Designing a nanobody against a DUF4280 domain-containing protein

The target is a DUF4280 domain-containing protein from Actinomycetes.

Target sequence: MPGYLLTTATVATCPHGGSASFTASQDRVLADGAPVLVVSDSTTIAGCPFMVGNVASPCTTVRWQAPAVRVTAGDPVLLDTSVGLCLSAASAPQGTLQISTNQSKVEGT

Starting nanobody, numbered sequentially along the chain: QVQLQESGGGLVQAGGSLRLSCAASGRTDSIYYMGWFRQAPGKEREFVAAVFWIGGTTYYADSVKGRFTISRDNAKNTVFLQMNSLKPEDTAVYYCAGAARGRNLTDPSSYDYWGKGTQVTVSS

Folding the sequences together gives this model.
Amino acid sequence: MPGYLLTTATVATCPHGGSASFTASQDRVLADGAPVLVVSDSTTIAGCPFMVGNVASPCTTVRWQAPAVRVTAGDPVLLDTSVGLCLSAASAPQGTLQISTNQSKVEGT
Amino acid sequence: QVQLQESGGGLVQAGGSLRLSCAASGRTDSIYYMGWFRQAPGKEREFVAAVFWIGGTTYYADSVKGRFTISRDNAKNTVFLQMNSLKPEDTAVYYCAGAARGRNLTDPSSYDYWGKGTQVTVSS
């Protein structure tokens, strides 16, 4: 399934409104002027307000699935068709990352 | 537009078991967790259990931990509540609920979609 490459300029949130921050492991392969992200790159979430009763359970990190099959930058690149599982501090999935802005010039499989 | 339909309620003796089902239809792609709530006569609707649509993380009210199990069938957009070791105090109308934008798992106001409910009666 083709998709557009994710980059450090991608804007994404968890379903609860927390904001994603991306750390690229490389800065030589670019899409629309920004470093591309790969499946092993760190993605963190800040500002998630999610609660279970009176106990905070914010999303803090993302576990990526379904990266590109053919396109790599050392590791398989992430696409807007990839699935980012939003994890609590206990590594429990609480939803999927929602992409609101991404480049539309560079596609891959 | 999401529609939720419960089934599996009924009359059971104390110590018995029931399995509730909740089928979701319509635009279910926006739901990221589903839960069960219950309401006994004269009481407020209370949280029973919830499960995340992706990843399957579960949460339970203290009053049902170890006795009830929430689960889901991804292929059928269905959530189940297996209720074991039932007690008369479990008697209530059980409601299935789904959340698209909710920020608090145990708060009924965080759920966008509700079923019509199914009666569970536990006799002594």
């Amino acid at each position: 399934m083709p998709g557009y490459l994710l980059t450090t300029a991608t804007v994404a949130t968890c379903p609860h409104g927390g904001s994603a921050s991306f750390t690229a492991s490389q800065d030589r392969v670019l899409a629309d002027g920004a470093p591309v992200l790969v499946v092993s790159d760190s993605t963190t979430i800040a500002g998630c307000p999610f609660m279970v009763g009176n106990v905070a359970s914010p999303c803090t990190t993302v576990r990526w699935q379904a990266p590109a099959v053919r396109v790599t930058a050392g590791d398989p690149v992430l696409l807007d068709t990839s699935v980012g599982l939003c994890l609590s501090a206990a590594s429990a999935p609480q939803g999927t990352l929602q992409i609101s802005t991404n480049q539309s010039k560079v596609e891959g499989t | 537009q999401v529609q939720l339909q419960e089934s599996g309620g009924g009359l059971v003796q104390a110590g018995g078991s029931l399995r509730l089902s909740c089928a979701a239809s319509g635009r279910t792609d926006s739901i990221y967790y589903m839960g069960w709530f219950r309401q006994a006569p004269g009481k407020e609707r209370e949280f029973v259990a919830a499960v995340f649509w992706i990843g399957g993380t579960t949460y339970y009210a203290d009053s049902v931990k170890g006795r009830f199990t929430i689960s889901r069938d991804n292929a059928k957009n269905t959530v189940f509540l297996q209720m074991n070791s039932l007690k008369p105090e479990d008697t209530a109308v059980y409601y299935c609920a789904g959340a698209a934008r909710g920020r608090n798992l145990t708060d009924p106001s965080s759920y966008d979609y509700w079923g019509k409910g199914t009666q569970v009666t536990v006799s002594s």

All structures and binding outcomes here are computed predictions, and none has been tested by experiment.

1. The first candidate carries N104T, in the nanobody's CDR3. N104 rests against the target's loop residues M51 and G53 and hydrogen-bonds to the G53 backbone. Our model suggests that N104T severely hinders recognition of the target. No reliable binding arrangement emerges, perhaps because threonine is too short to replace the amide. The starting design remains the running best.

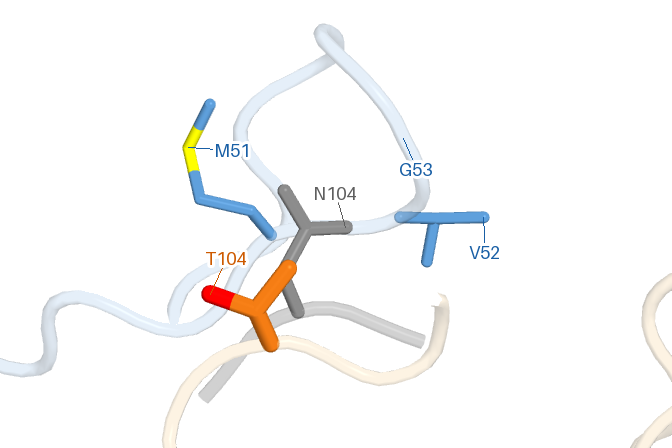
N104T beside target M51, V52 and G53, with the old side chain gray, the new one orange and target residues blue. Dashes in these pictures mark polar contacts in a single prediction; the description keeps to bonds found in a majority of the models.

2. Y59R alters a CDR2 tyrosine that lies against target V52. Applied to this binder, it is predicted to be highly detrimental to binding. The complex cannot be modelled with confidence. A flexible, charged side chain is probably a poor substitute for a ring beside a hydrophobic valine.

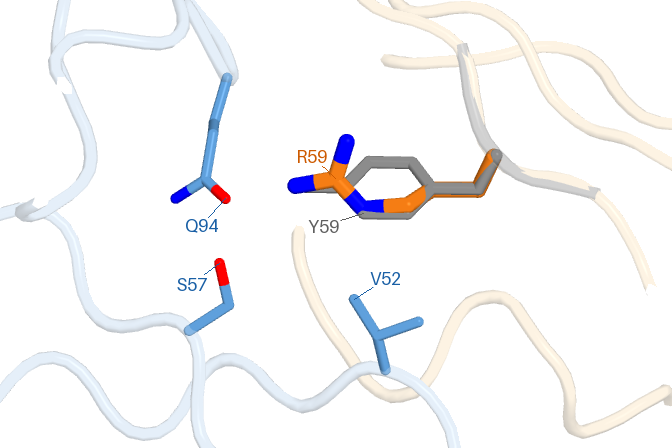
Y59R, overlaid on the earlier design's pose, with target V52, S57 and Q94.

3. G55Y adds a ring in CDR2, where glycine only grazes target P93. Predicted affinity is lower than that of the running best. Y55 meets target L85 and P93, and binder Y32 gains a hydrogen bond to target Q98. However, Y32 leaves target H16 and binder I54 leaves target T96, so the added bulk seems to disturb its neighbours.

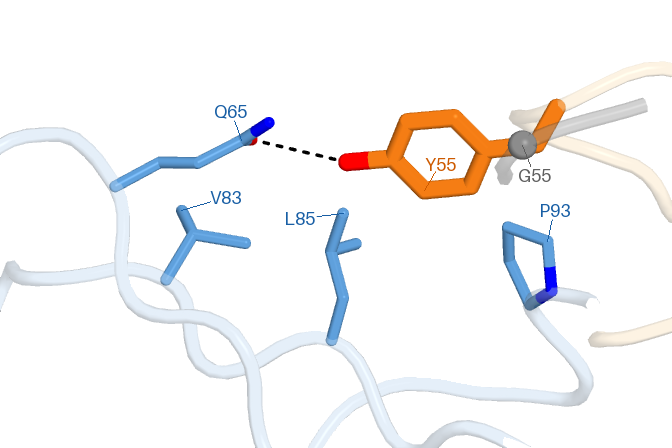
G55Y with target Q65, V83, L85 and P93.

4. Y32A removes a CDR1 ring that contacts target P15 and H16. This variant's predicted affinity stays about level with the running best, and it is not carried forward. A32 makes no lasting contact, while binder R101 gains a hydrogen bond to target Q98. The ring is either dispensable or compensated for.

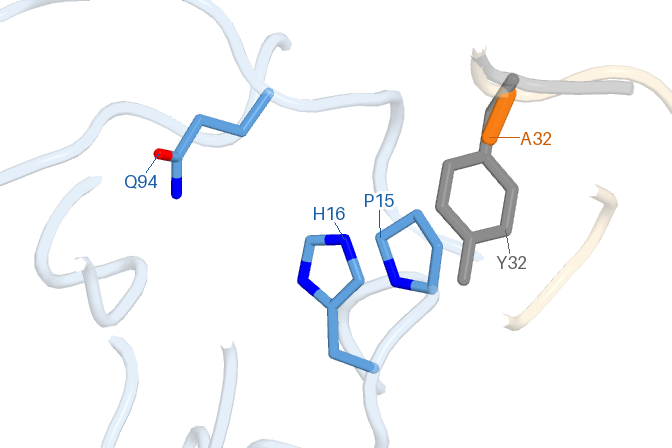
Y32A with target P15, H16 and Q94.

5. N104L replaces the amide that touches target M51 and hydrogen-bonds to G53. Following this substitution, the target is expected to be bound far worse than by the running best. The model finds no convincing placement. Leucine has roughly asparagine's shape but no polar atoms in its side chain, suggesting that shape alone is insufficient.

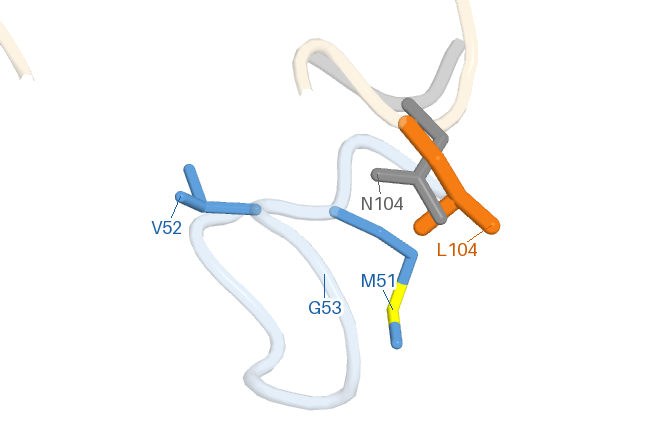
N104L, overlaid on the earlier design's pose, with target M51, V52 and G53.

6. G55T puts a small, branched residue at the glycine near target P93. Our model suggests that it greatly hinders recognition, and gives no dependable complex. Since tyrosine also fares poorly, this CDR2 turn may need a backbone conformation that glycine adopts easily and a β-branched residue especially resists.

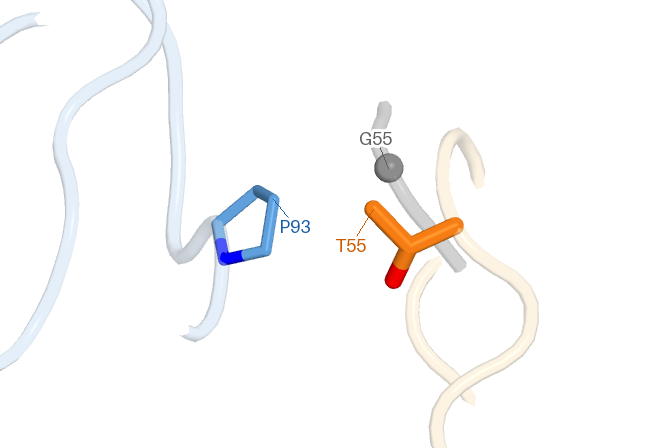
G55T with target P93.

7. Y59D exchanges the ring on target V52 for a short acid. It is predicted to be very detrimental to binding, and the binder's position becomes uncertain. With both charges disfavored, the likely problem is the loss of a broad nonpolar surface over the valine.

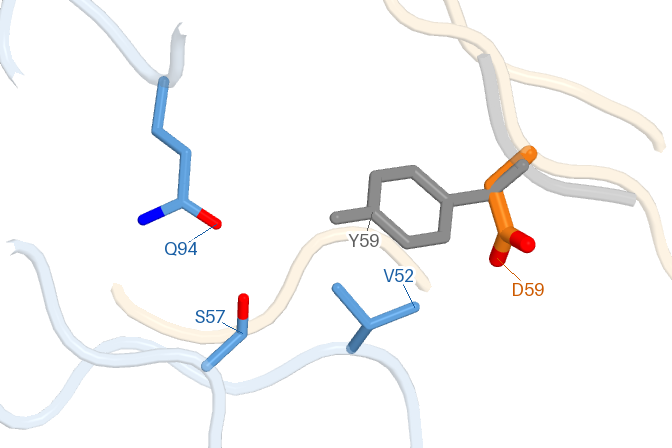
Y59D with target V52, S57 and Q94.

8. G102Y enlarges a CDR3 glycine that brushes target H16 and F50. Computed affinity is far lower than that of the running best. No trustworthy arrangement is found. There may be too little room for a tyrosine between the loop and the target.

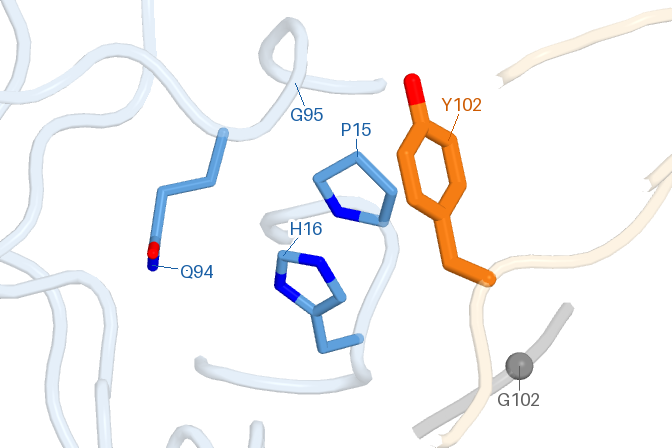
G102Y with target P15, H16, Q94 and G95.

9. R103P changes a CDR3 residue that leans on target P49 and forms a backbone-to-backbone hydrogen bond with target M51. The variant's predicted affinity sinks far below the running best, with no well-defined complex. Proline lacks a backbone NH and restricts the chain, so it plausibly disrupts this pairing as well as removing arginine's contact.

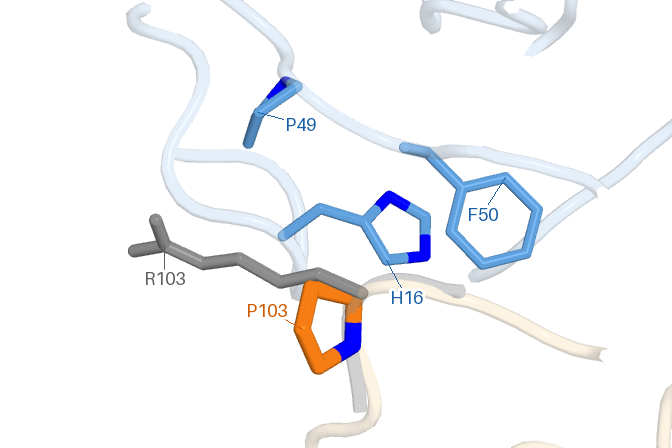
R103P with target H16, P49 and F50.

10. L105F alters a CDR3 leucine that sits against target F50 and V52 and also pairs with the M51 backbone. The target is expected to be bound much worse than by the running best. The model cannot settle on a placement. Both side chains are hydrophobic, so the larger, rigid ring probably does not fit.

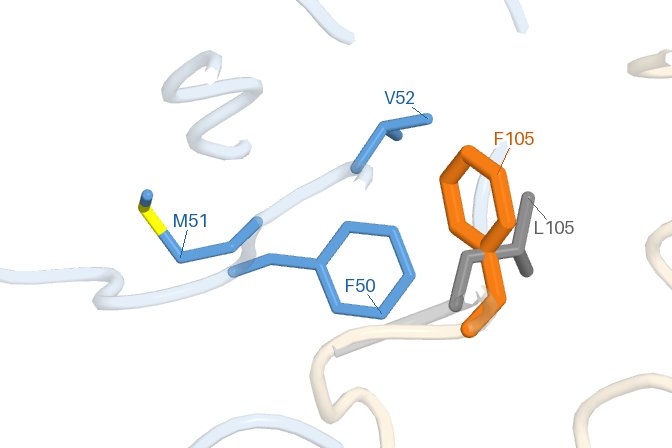
L105F, overlaid on the earlier design's pose, with target F50, M51 and V52.

11. N104H offers an imidazole in place of the amide at target M51 and G53. Our model suggests that it strongly hinders recognition, again without a credible complex. Histidine can form hydrogen bonds, but is bulkier. Together, the three replacements imply that the site needs both asparagine's size and its bonding geometry.

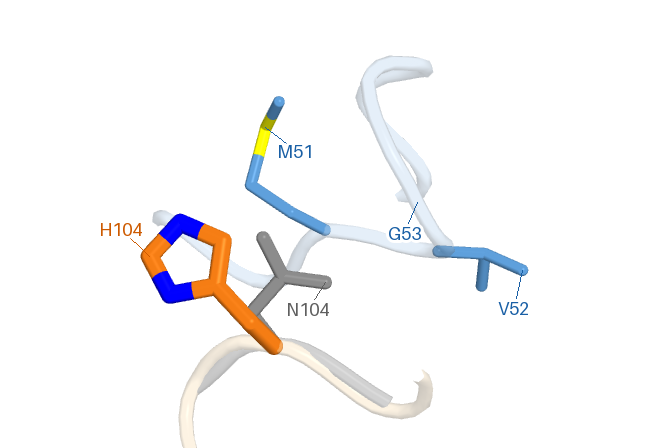
N104H with target M51, V52 and G53.

12. Y59F removes only the hydroxyl from the ring on target V52. It is predicted to be detrimental to binding, though less so than the charged replacements. F59 still lies against V52, so the contacts do not explain the decline. The extra reach or polarity of tyrosine may matter.

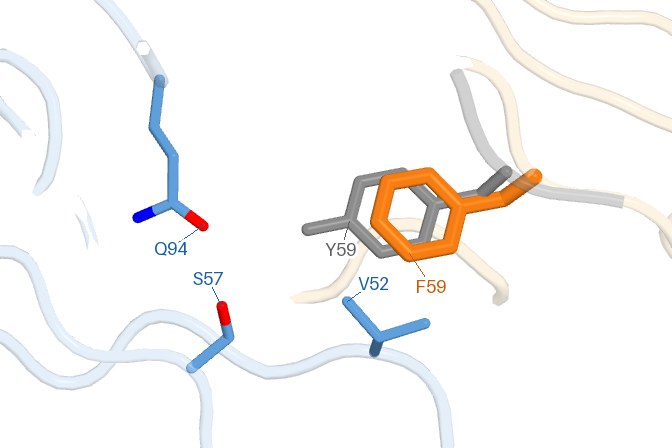
Y59F with target V52, S57 and Q94.

13. T106I changes a CDR3 threonine that contacts target V52 and G53 and hydrogen-bonds to the G53 backbone. Predicted affinity is lower than that of the running best. I106 touches only G53, losing both the hydrogen bond and the V52 contact; the combined loss may account for the decline.

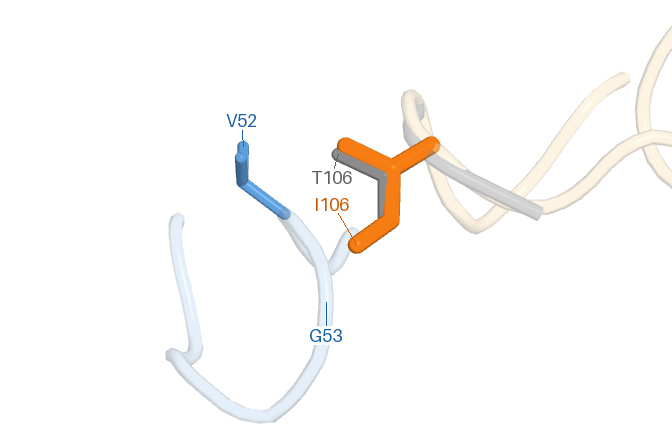
T106I with target V52 and G53.

14. G102P replaces the glycine that skims target H16 and F50. The variant's predicted affinity rises above the running best, and G102P is carried forward. P102 itself still hardly touches the target. Elsewhere, binder Y33 gains hydrogen bonds to target H16 and the Q94 backbone, binder F52 trades target F50 for P93, and binder Y32 leaves target P15 and H16. Proline, much more compact than tyrosine, may stiffen CDR3 in a shape that reseats the other loops.

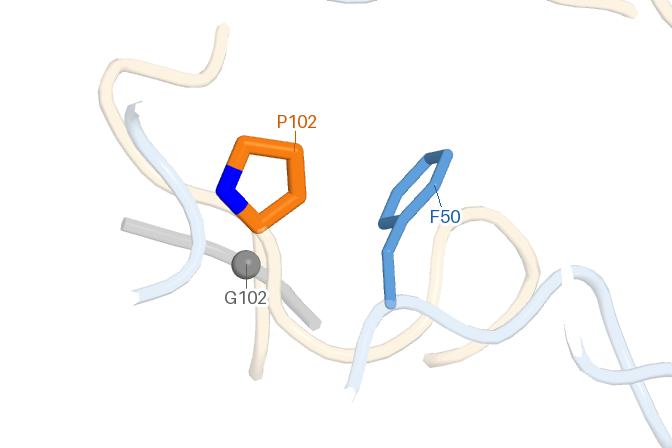
G102P with target F50.

15. Y59W, made on the G102P design, enlarges the ring on target V52. The target is expected to be bound far better than by the running best, so this candidate takes its place. W59 keeps V52 and also reaches target Q94. The broad indole apparently bridges two stretches of the target, which the smaller rings and charged side chains are not seen to do.

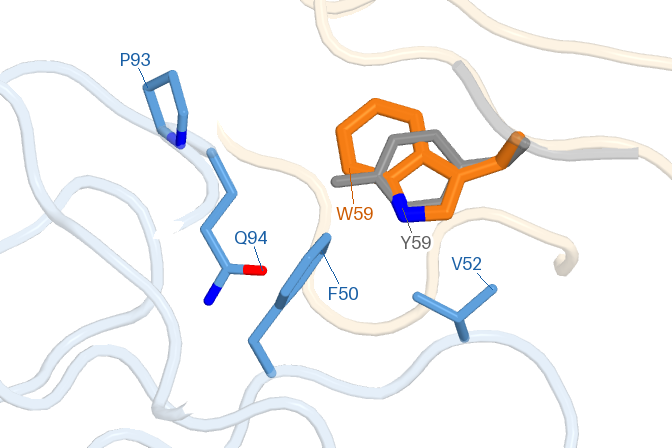
Y59W with target F50, V52, P93 and Q94.

16. T106F replaces the threonine that touches target V52 and hydrogen-bonds to G53. Our model suggests that it has little effect on recognition, and it is not kept. F106 contacts both residues without the hydrogen bond, while binder L105 loses target V52. Unlike isoleucine, the ring retains V52, which may offset the missing bond.

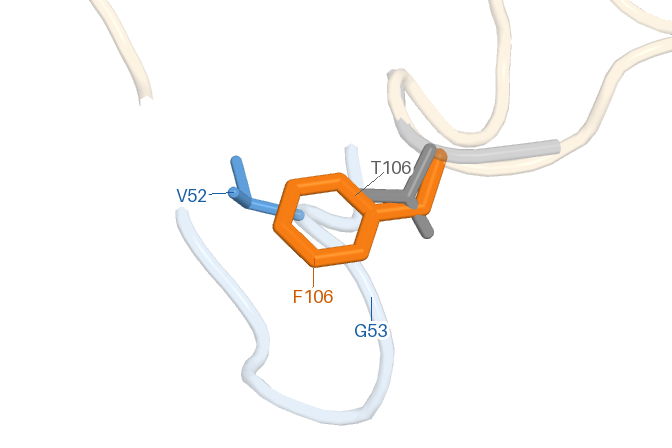
T106F with target V52 and G53.

17. Y32E changes a tyrosine that, in the running best, no longer has a steady target contact. It is predicted to be beneficial for binding and is carried forward. E32 hydrogen-bonds to both the backbone and the side chain of T96, in a target strand. These bonds, which alanine's side chain cannot make, seem to outweigh the lost contacts of binder R103 with target H16 and binder L105 with target V52.

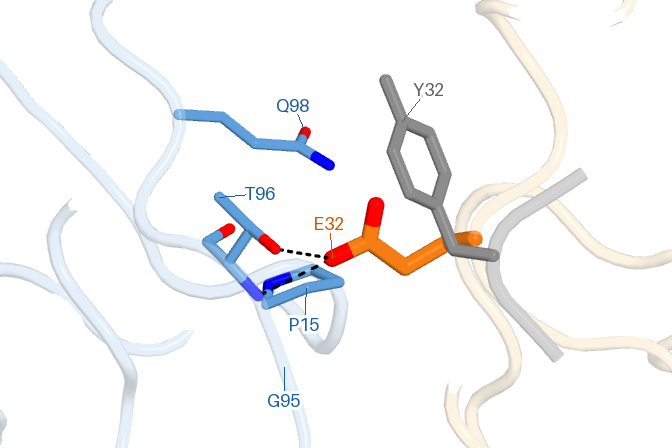
Y32E with target P15, G95, T96 and Q98.

18. T106S removes a methyl from the threonine at target V52 and G53. Predicted affinity is similar to that of the running best, which stays unchanged. S106 keeps the hydrogen bond to G53 but gives up the packing. Binder L105 regains target V52, and binder N104 stops packing against target G53. The preserved hydroxyl appears to be enough.

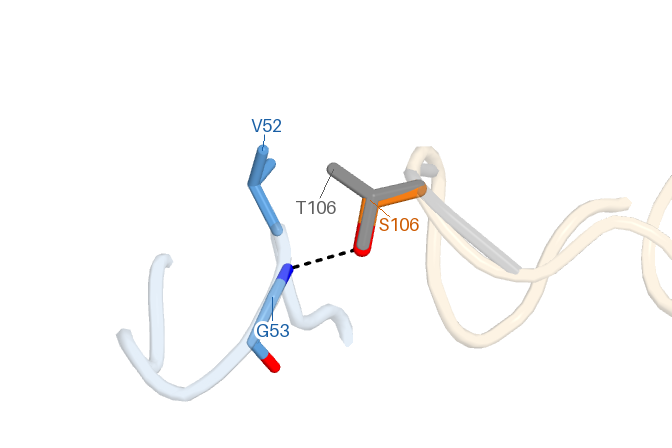
T106S with target V52 and G53.

The best design overall combines G102P, Y59W and Y32E. It is predicted to bind far better than the starting nanobody, with a confidently modelled interface.

Final sequence: QVQLQESGGGLVQAGGSLRLSCAASGRTDSIEYMGWFRQAPGKEREFVAAVFWIGGTTWYADSVKGRFTISRDNAKNTVFLQMNSLKPEDTAVYYCAGAARPRNLTDPSSYDYWGKGTQVTVSS

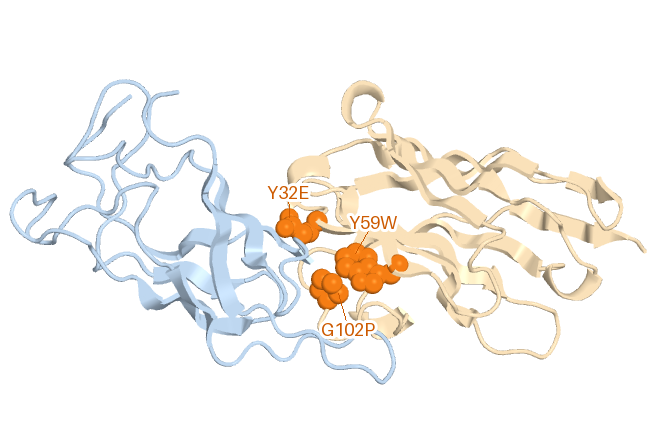
The final complex, with the target pale blue, the binder pale orange and the side chains that differ from the start as orange spheres.

The predictions favor a CDR3 that fits closely along the target loop from P49 to G53. Binder R103 and L105 pair with the target's M51 backbone, L105 rests on F50, and N104 and T106 hydrogen-bond to G53. Asparagine is preferred at binder position 104 and leucine at 105, with a compact, rigid proline at 102. Position 106 is more tolerant, apparently needing either a hydroxyl for target G53 or a side chain that covers target V52.

Around this core, the predictions favor a large aromatic at binder position 59, spanning target V52 and Q94, and a hydrogen-bond acceptor such as glutamate at 32, facing target T96. Binder Y33 bonds to target H16 and Q94, T57 to P93, and R101 to T13 and Q98, while F52 lies on L85 and P93 to G95. These supporting positions were not varied, so their preferences remain open.

The predictions disfavor charge or a smaller ring at binder position 59, replacing G55 or N104, aromatic bulk at 102 or 105, proline at 103 and isoleucine at 106.